User: The target is a DinB family protein from the Bacteroidota/Chlorobiota group. What is its site like?

Reply: It combines helices, strands and a long, proline-rich loop. All structures and binding outcomes here are computed predictions, not assay results.

User: The target is: MAEITDVSKKHLAYGDLENELAITRRLLERVPEDKFDWKPHEKSFSLGTLAFHIANLLFWQKMSLTESDFDLASSPPPEKGGNLPGKEDLLAIFDKNVDEVRAVLASTDEDVLAEPWTLRHGENALFTSPKADVLRRFGISHMIHHRGQLSLYLRLLDVPVPNIYGPTADER

The starting 81-residue minibinder is: SKELKEVDIYVKREGGKLKLTIEFKFEDDDGEETTEPTTYVYENDDDDTVFDVADFIMFILAAVGDVPVSVYFDGEEKVDV

The two are predicted to dock like this:
Amino acid sequence: MAEITDVSKKHLAYGDLENELAITRRLLERVPEDKFDWKPHEKSFSLGTLAFHIANLLFWQKMSLTESDFDLASSPPPEKGGNLPGKEDLLAIFDKNVDEVRAVLASTDEDVLAEPWTLRHGENALFTSPKADVLRRFGISHMIHHRGQLSLYLRLLDVPVPNIYGPTADER
Amino acid sequence: SKELKEVDIYVKREGGKLKLTIEFKFEDDDGEETTEPTTYVYENDDDDTVFDVADFIMFILAAVGDVPVSVYFDGEEKVDV
Repeated sequence: MAEITDVSKKHLAYGDLENELAITRRLLERVPEDKFDWKPHEKSFSLGTLAFHIANLLFWQKMSLTESDFDLASSPPPEKGGNLPGKEDLLAIFDKNVDEVRAVLASTDEDVLAEPWTLRHGENALFTSPKADVLRRFGISHMIHHRGQLSLYLRLLDVPVPNIYGPTADER
Repeated sequence: SKELKEVDIYVKREGGKLKLTIEFKFEDDDGEETTEPTTYVYENDDDDTVFDVADFIMFILAAVGDVPVSVYFDGEEKVDV
């Protein structure tokens, strides 16, 4: 057990990441492949789109840690996936992205976390923040937000909801 | 000197392709408005391509934060993210 006086900038920035990734994986494991096209409302994204967004979200965190900016005016969109992937592909994408984020964070000095990251459109800076803040907002908090949506999707589909921050109606 | 005020995103099926247009609407200190678009063309309009476009849109929505964003798919406003 770490001493309370050993709280580091890394711990404050992403100390919860492994626990949050484990919770997120438990929810992704429950996603019913035969319901990928299902939507709770016509104005909502489908179950499949939401699940793959969660899995792919970590790619953007890796990019924000390794680059100083992303230019919407000149950068290509993310590479297209193949045919609509199945549940095994969903979990494989998530696990691959987790391994890559772990590797990037392991090689990232604390001083790098304070460096600025910028989303821009040509010469216009749209958003600039320390890389630690980007990781917190776009990585961890954003994943938790969408995971909250996913847990509700599972409930509406009558799929048992795993433990999240404690027991659910379906799990202790 | 310019401030981002609004983002409008349009997805349109055309001839077996998907066209994604992102319009960044800025306002300068004098209150004059400008719109700066960028356009991506995806060579297919199948469900896999729609998912790829949706993922990219979700990233943009997260990145621009507090700015109002509207998403239109084939002229119909898409909604909650």

The first trial is p.Tyr40Phe/p.Asp55Ser. The binder's strand residue Tyr40 hydrogen-bonds to target Leu72's backbone and rests on Pro76 and Pro77; its helical Asp55 bonds to target Asn56. Is the variant predicted to bind less well?

Reply: Yes, less well, by prediction, and no reliable pose emerges. Those hydrogen bonds may anchor this starting arrangement.

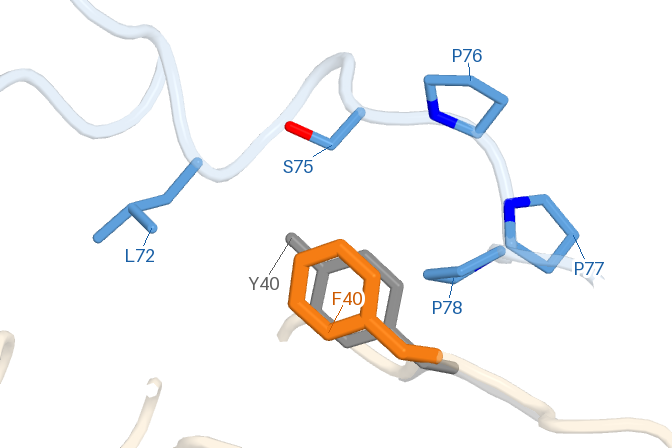
The p.Tyr40Phe site by target Leu72, Pro76 and Pro77, with the old side chain gray, the new orange and target residues blue. Here and below, any dashes link polar atoms that lie close in one sampled model; some don't hold up in repeat predictions, and the text doesn't count them.

User: Take p.Lys2Asp/p.Asp52Lys/p.Lys78Gln. Helical Asp52 meets target Lys80 and Gly81; in loops, Lys2 grazes target Asn124 and Lys78 nears target Lys39. Is this a downgrade?

Reply: No, essentially a lateral move in predicted binding. Lys52 bonds to target Lys80's backbone and Gln78 loses steady contact. These charges seem to matter little in this pose.

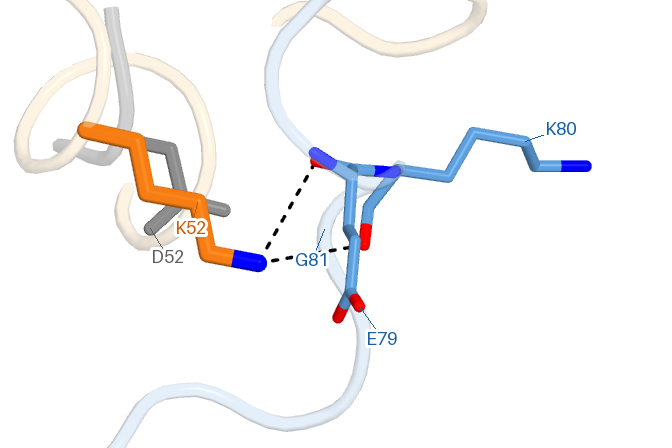
The p.Asp52Lys mutation beside target Glu79, Lys80 and Gly81.

User: Does p.Tyr40Phe/p.Val79Asp weaken the modelled interaction? Tyr40 holds target Leu72's backbone, and loop residue Val79 brushes target Lys43.

Reply: Yes, it is predicted to weaken, with no dependable pose. Tyr40's hydroxyl is again missing, suggesting this design relies on it, though the mutation is not isolated.

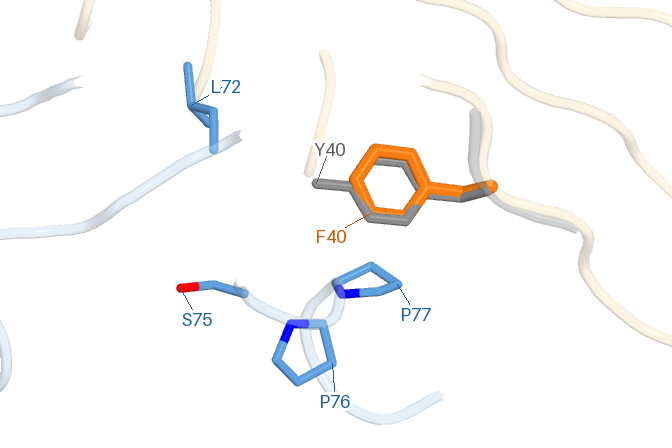
The p.Tyr40Phe mutation overlaid on the earlier pose, near target Leu72, Pro76 and Pro77.

User: In p.Lys2Ala/p.Asp55Phe/p.Phe56Ile, Lys2 skims target Asn124, Asp55 bonds to target Asn56, and helical Phe56 lies against target Trp60, Pro77 and Pro78. Is computed binding preserved, improved or reduced?

Reply: Reduced, in the prediction, without a credible pose. Phe55 may crowd a polar spot, while Ile56 lacks the flat ring that suits tryptophan and proline.

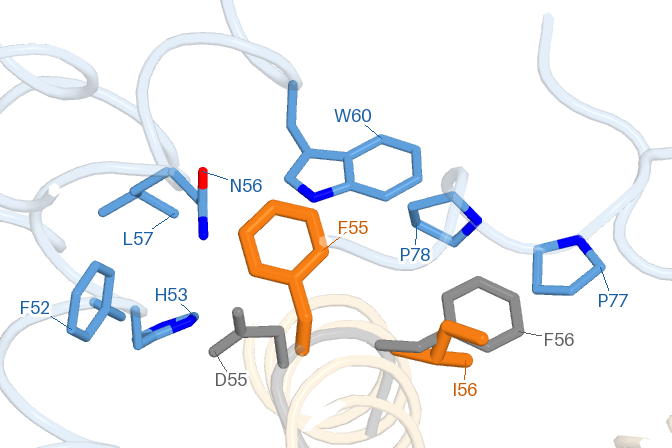
The p.Asp55Phe/p.Phe56Ile mutations overlaid on the earlier pose, near target His53, Asn56, Trp60 and Pro77.

User: Is p.Phe24Leu/p.Tyr40Met/p.Phe59Trp expected to bind less well? Strand residue Phe24 touches target Leu72, His121 and Leu126, Tyr40 the target's long loop, and helical Phe59 target Trp60 and Phe70.

Reply: Yes, predicted binding falls and the pose is uncertain. Removing two rings and enlarging another probably spoils the hydrophobic fit.

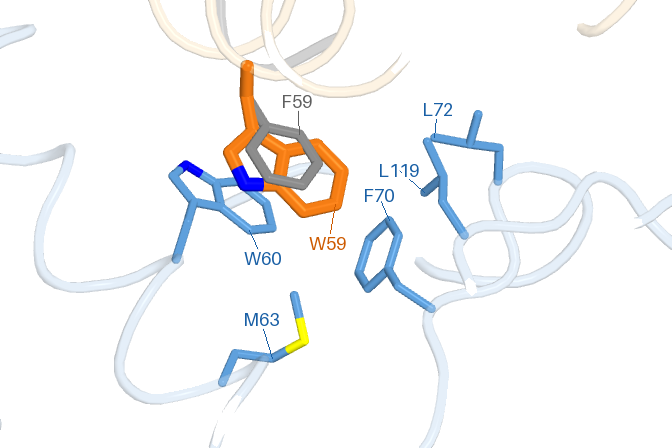
The p.Phe59Trp mutation overlaid on the earlier pose, near target Trp60, Phe70 and Leu72.

User: Consider p.Asp48Ala/p.Phe51Tyr/p.Ile60Val, all helical. Asp48 bonds to the backbone of target Asn83 and Leu84, Phe51 covers target Gly48, Thr49 and Leu84, and Ile60 grazes target Leu72. Is it a downgrade?

Reply: No, a predicted upgrade, and it becomes the incumbent. The binder shifts: Ala48 meets target Thr49, Tyr51 target Phe45, and Val60 target Leu119 and Phe138. Binder Asp52 and Asp55 gain bonds to target histidines. Shedding Asp48's loop tether may let the helix settle better, but credit is shared.

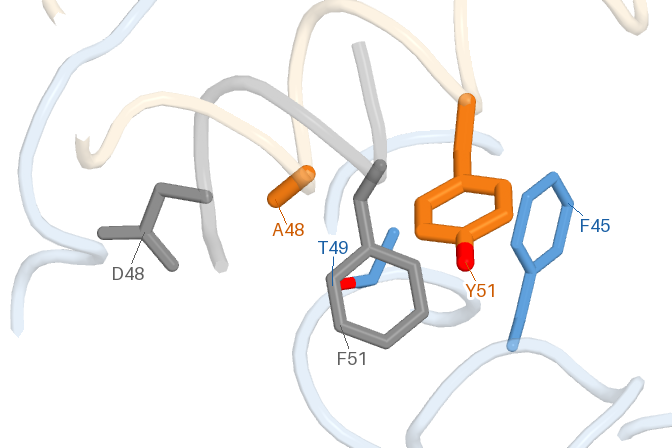
The p.Asp48Ala/p.Phe51Tyr mutations near target Phe45 and Thr49, with the old binder overlaid on the new pose.

User: Does p.Thr38Gln/p.Glu43Asp/p.Asp55Pro weaken the predicted interaction? Strand residue Thr38 bonds to target His121, loop residue Glu43 brushes target Lys80, and Asp55 now bonds to target His53, His142 and His146.

Reply: Yes, the modelled interaction weakens, leaving no trustworthy pose. Proline lacks a backbone NH and probably distorts the binding helix.

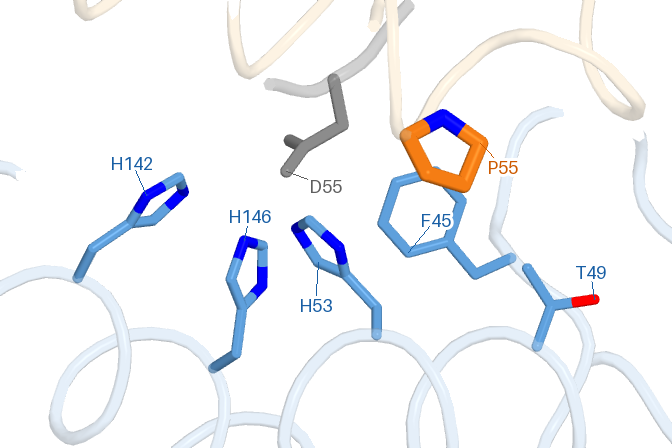
The p.Asp55Pro site beside target His53, His142 and His146.

User: With p.Asp55Ser/p.Glu76Thr, Asp55 starts among those histidines, and loop residue Glu76 has no lasting contact. Is modelled binding preserved, improved or reduced?

Reply: Improved, by prediction, so both carry forward. Ser55 only grazes target Phe45, His53 and His142, Thr76 stays clear, and binder Asp46 gains a bond to target Gly82's backbone. The contacts hardly explain it; perhaps burying aspartate in this pose cost more than its bonds repaid.

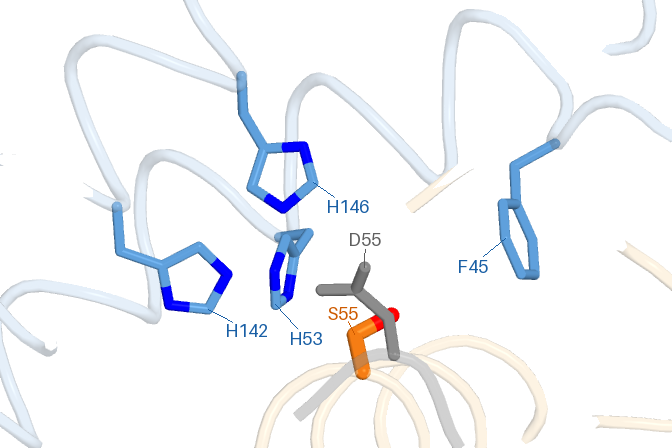
The p.Asp55Ser mutation near target Phe45, His53, His142 and His146.

User: Is p.Asp46Thr/p.Asp52His/p.Lys78Gln predicted to bind less well than the incumbent? Loop residue Asp46 meets target Gly81 and Gly82, Asp52 bonds to target His53 near Glu79, and Lys78 leans on target Lys43.

Reply: Yes, less well, as modelled. The pose moves: Thr46 keeps the Gly82 bond, His52 trades target His53 for Pro78's backbone, and Gln78 scarcely reaches Lys43. Binder Asp47 also approaches target Asp37, so repulsion may contribute.

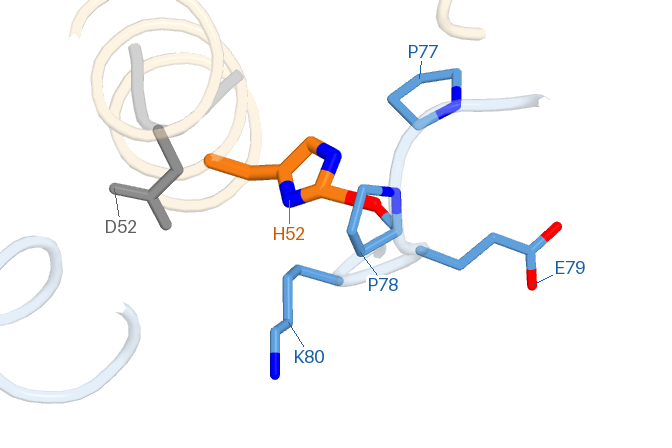
The p.Asp52His mutation near target Pro78, Glu79 and Lys80, with the old binder overlaid on the new pose.

User: Is p.Asp45Glu/p.Ile57Met/p.Phe59Leu a downgrade? Loop residue Asp45 skims target Gly82 and Asn83; on the helix, Ile57 contacts target Leu72 and Phe59 target His142.

Reply: Yes, a large predicted downgrade, with no convincing pose. Both replacements of Phe59 accompany losses, hinting that its size and shape matter, though neither comes alone.

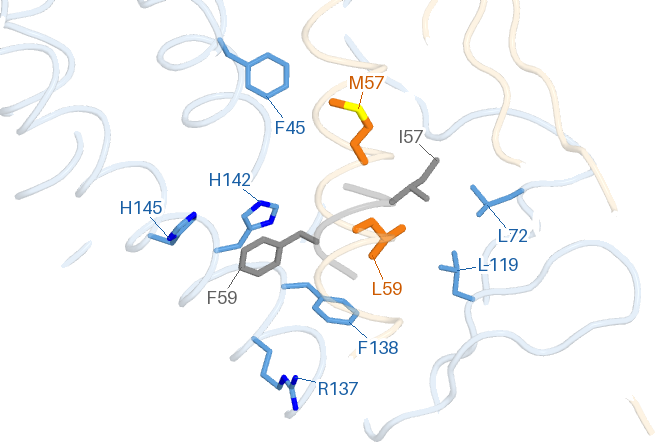
The p.Phe59Leu/p.Ile57Met mutations overlaid on the earlier pose, near target Leu72, Phe138 and His142.

User: Does p.Glu36Ser/p.Leu61Ala/p.Ala63Val weaken the computed interaction? Strand residue Glu36 bonds to target Asn124; on the helix, Leu61 touches target Leu126 and Ala63's backbone bonds to target Arg137.

Reply: No, the predicted interaction tightens greatly, giving a new incumbent. The binder repositions, with Val63 against target Leu119, Phe127 and Phe138. Ser36 just brushes target His121, and Ala61 loses contact. Valine plausibly fills that hydrophobic patch, while the smaller residues may permit the move.

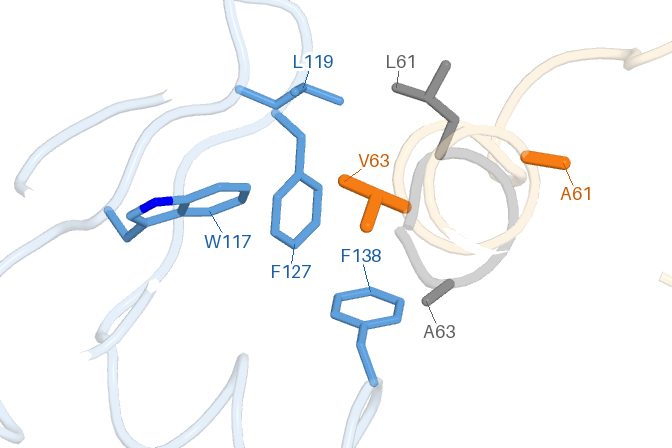
The p.Ala63Val/p.Leu61Ala mutations near target Leu119, Phe127 and Phe138, with the old binder overlaid on the new pose.

User: For p.Asp52Arg/p.Phe56Tyr/p.Lys78Met, Asp52 bonds to target Lys80's backbone and Phe56 sits among target Trp60, Phe70, Leu72 and Pro77. Lys78 now bonds to the backbone of target Glu42 and Ser44. Is expected binding preserved, improved or reduced?

Reply: Reduced, according to the prediction, although Arg52 forms a salt bridge with target Glu79 and Tyr56 adds target Pro76. Met78 stays in contact but cannot make lysine's hydrogen bonds, a plausible cost in this pose.

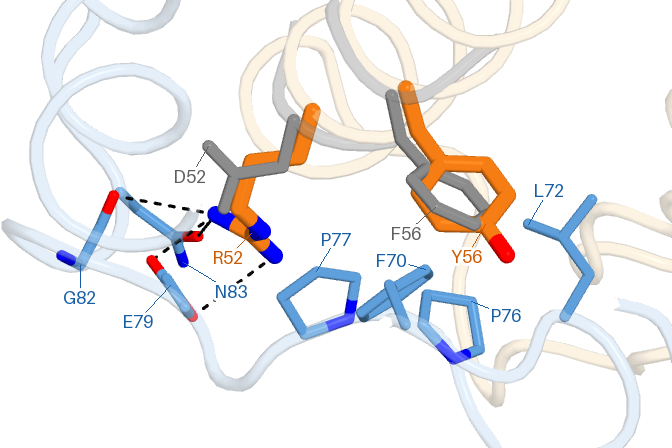
The p.Phe56Tyr/p.Asp52Arg mutations near target Phe70, Leu72, Pro76 and Glu79.

User: Is p.Ile22Met/p.Ala54Leu/p.Phe56Tyr expected to bind less well? Strand residue Ile22 has no stable contact, helical Ala54 touches target Phe45, and Phe56 occupies that same pocket by target Trp60.

Reply: No, it is predicted to bind better and becomes the incumbent. Leu54 spans target Phe45 and Thr49, Tyr56 bonds to target Ser75's backbone, and Met22 grazes target Leu72. Binder Tyr40 and Tyr42 gain backbone partners in the long loop. Fuller packing and hydroxyl bonds probably help together, since Tyr56 also appears in the previous loss.

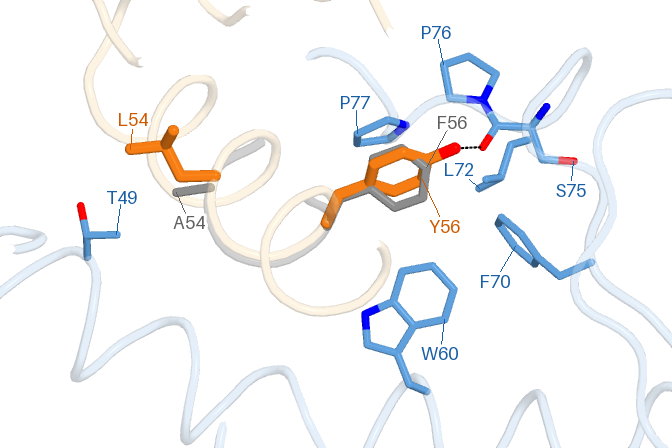
The p.Phe56Tyr/p.Ala54Leu mutations near target Thr49, Trp60, Phe70 and Ser75.

User: Is p.Tyr40Phe/p.Asp52Arg/p.Val79Asp a downgrade? Tyr40 now bonds along the target backbone from Leu72 to Ser75, Asp52 pairs with target Lys80, and Val79 makes a backbone bond with target Lys43.

Reply: No, essentially a lateral move as computed, so the incumbent stays. Phe40 rests on target Ala73 and Ser75, Arg52 pairs with target Glu79, and Asp79 keeps the backbone bond. The developed interface apparently tolerates losing Tyr40's hydroxyl better than the starting one.

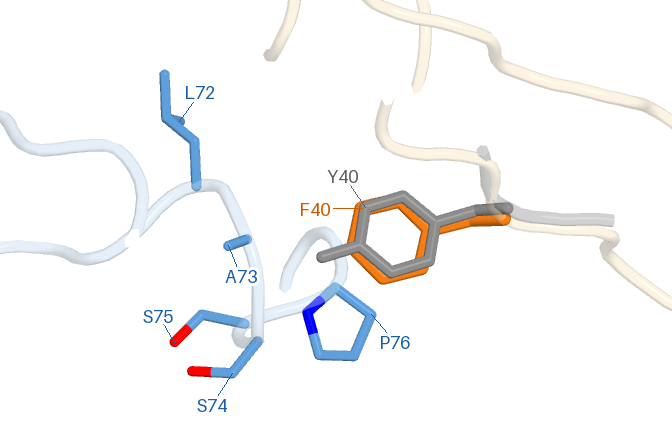
The p.Tyr40Phe mutation beside target Leu72 through Pro76.

User: Does p.Asp47Pro/p.Tyr72Ser/p.Val79Asp weaken the modelled interaction? Helical Asp47 touches target Leu84 near Asp37, strand residue Tyr72 has no regular contact, and Val79 adjoins target Lys43.

Reply: No, the predicted interaction is essentially unaffected, and the incumbent stands. Pro47 meets target Leu84 and Pro85, Ser72 stays clear, and Asp79 keeps its backbone bond. Proline probably suits the helix's start better than its middle.

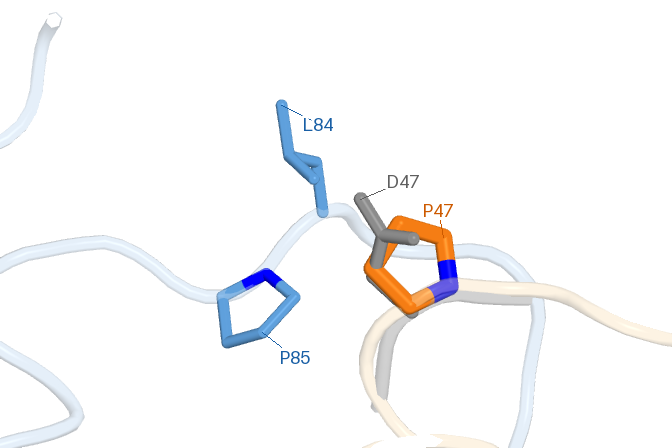
The p.Asp47Pro mutation beside target Leu84 and Pro85.

User: Which design is best overall?

Reply: The incumbent from p.Ile22Met/p.Ala54Leu/p.Phe56Tyr, which has a confidently modelled interface and is predicted to bind far better than the start: SKELKEVDIYVKREGGKLKLTMEFKFEDDDGEETTSPTTYVYENDDDATVYDVLSYIMFVAAVVGDVPVSVYFDGTEKVDV

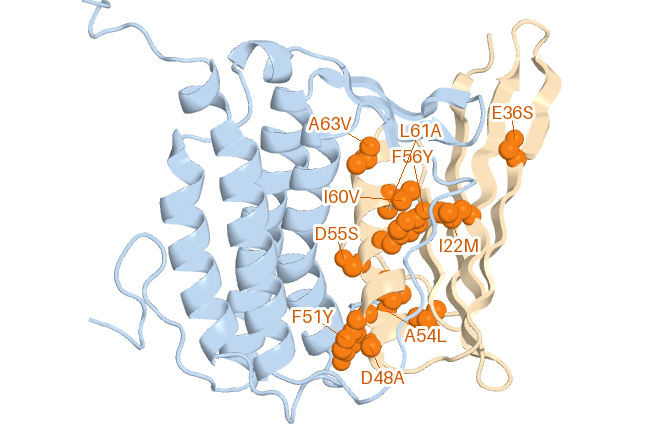
The final complex, with the target pale blue, the binder pale orange and side chains differing from the start as orange spheres.

User: What does this target want from a binder?

Reply: The predictions favor a largely hydrophobic helix face: Tyr51 by target Phe52, Leu54 on target Phe45, aromatic Tyr56 and Phe59 against target Trp60, and Val63 on target Leu119, Phe127 and Phe138. Small, neutral Ser55 suits target His53.

Around that face, they favor binder Phe24 on target Leu72 and Leu126, Tyr40 and Tyr42 along the long loop, and Lys78 bonding to the backbone of target Glu42 and Ser44. Binder position 52 can take either charge, and Tyr40's hydroxyl seems dispensable once the interface is developed.

They disfavor proline or bulk at binder position 55, losing the ring at 56 and resizing Phe59, though each lesson comes from combined mutations.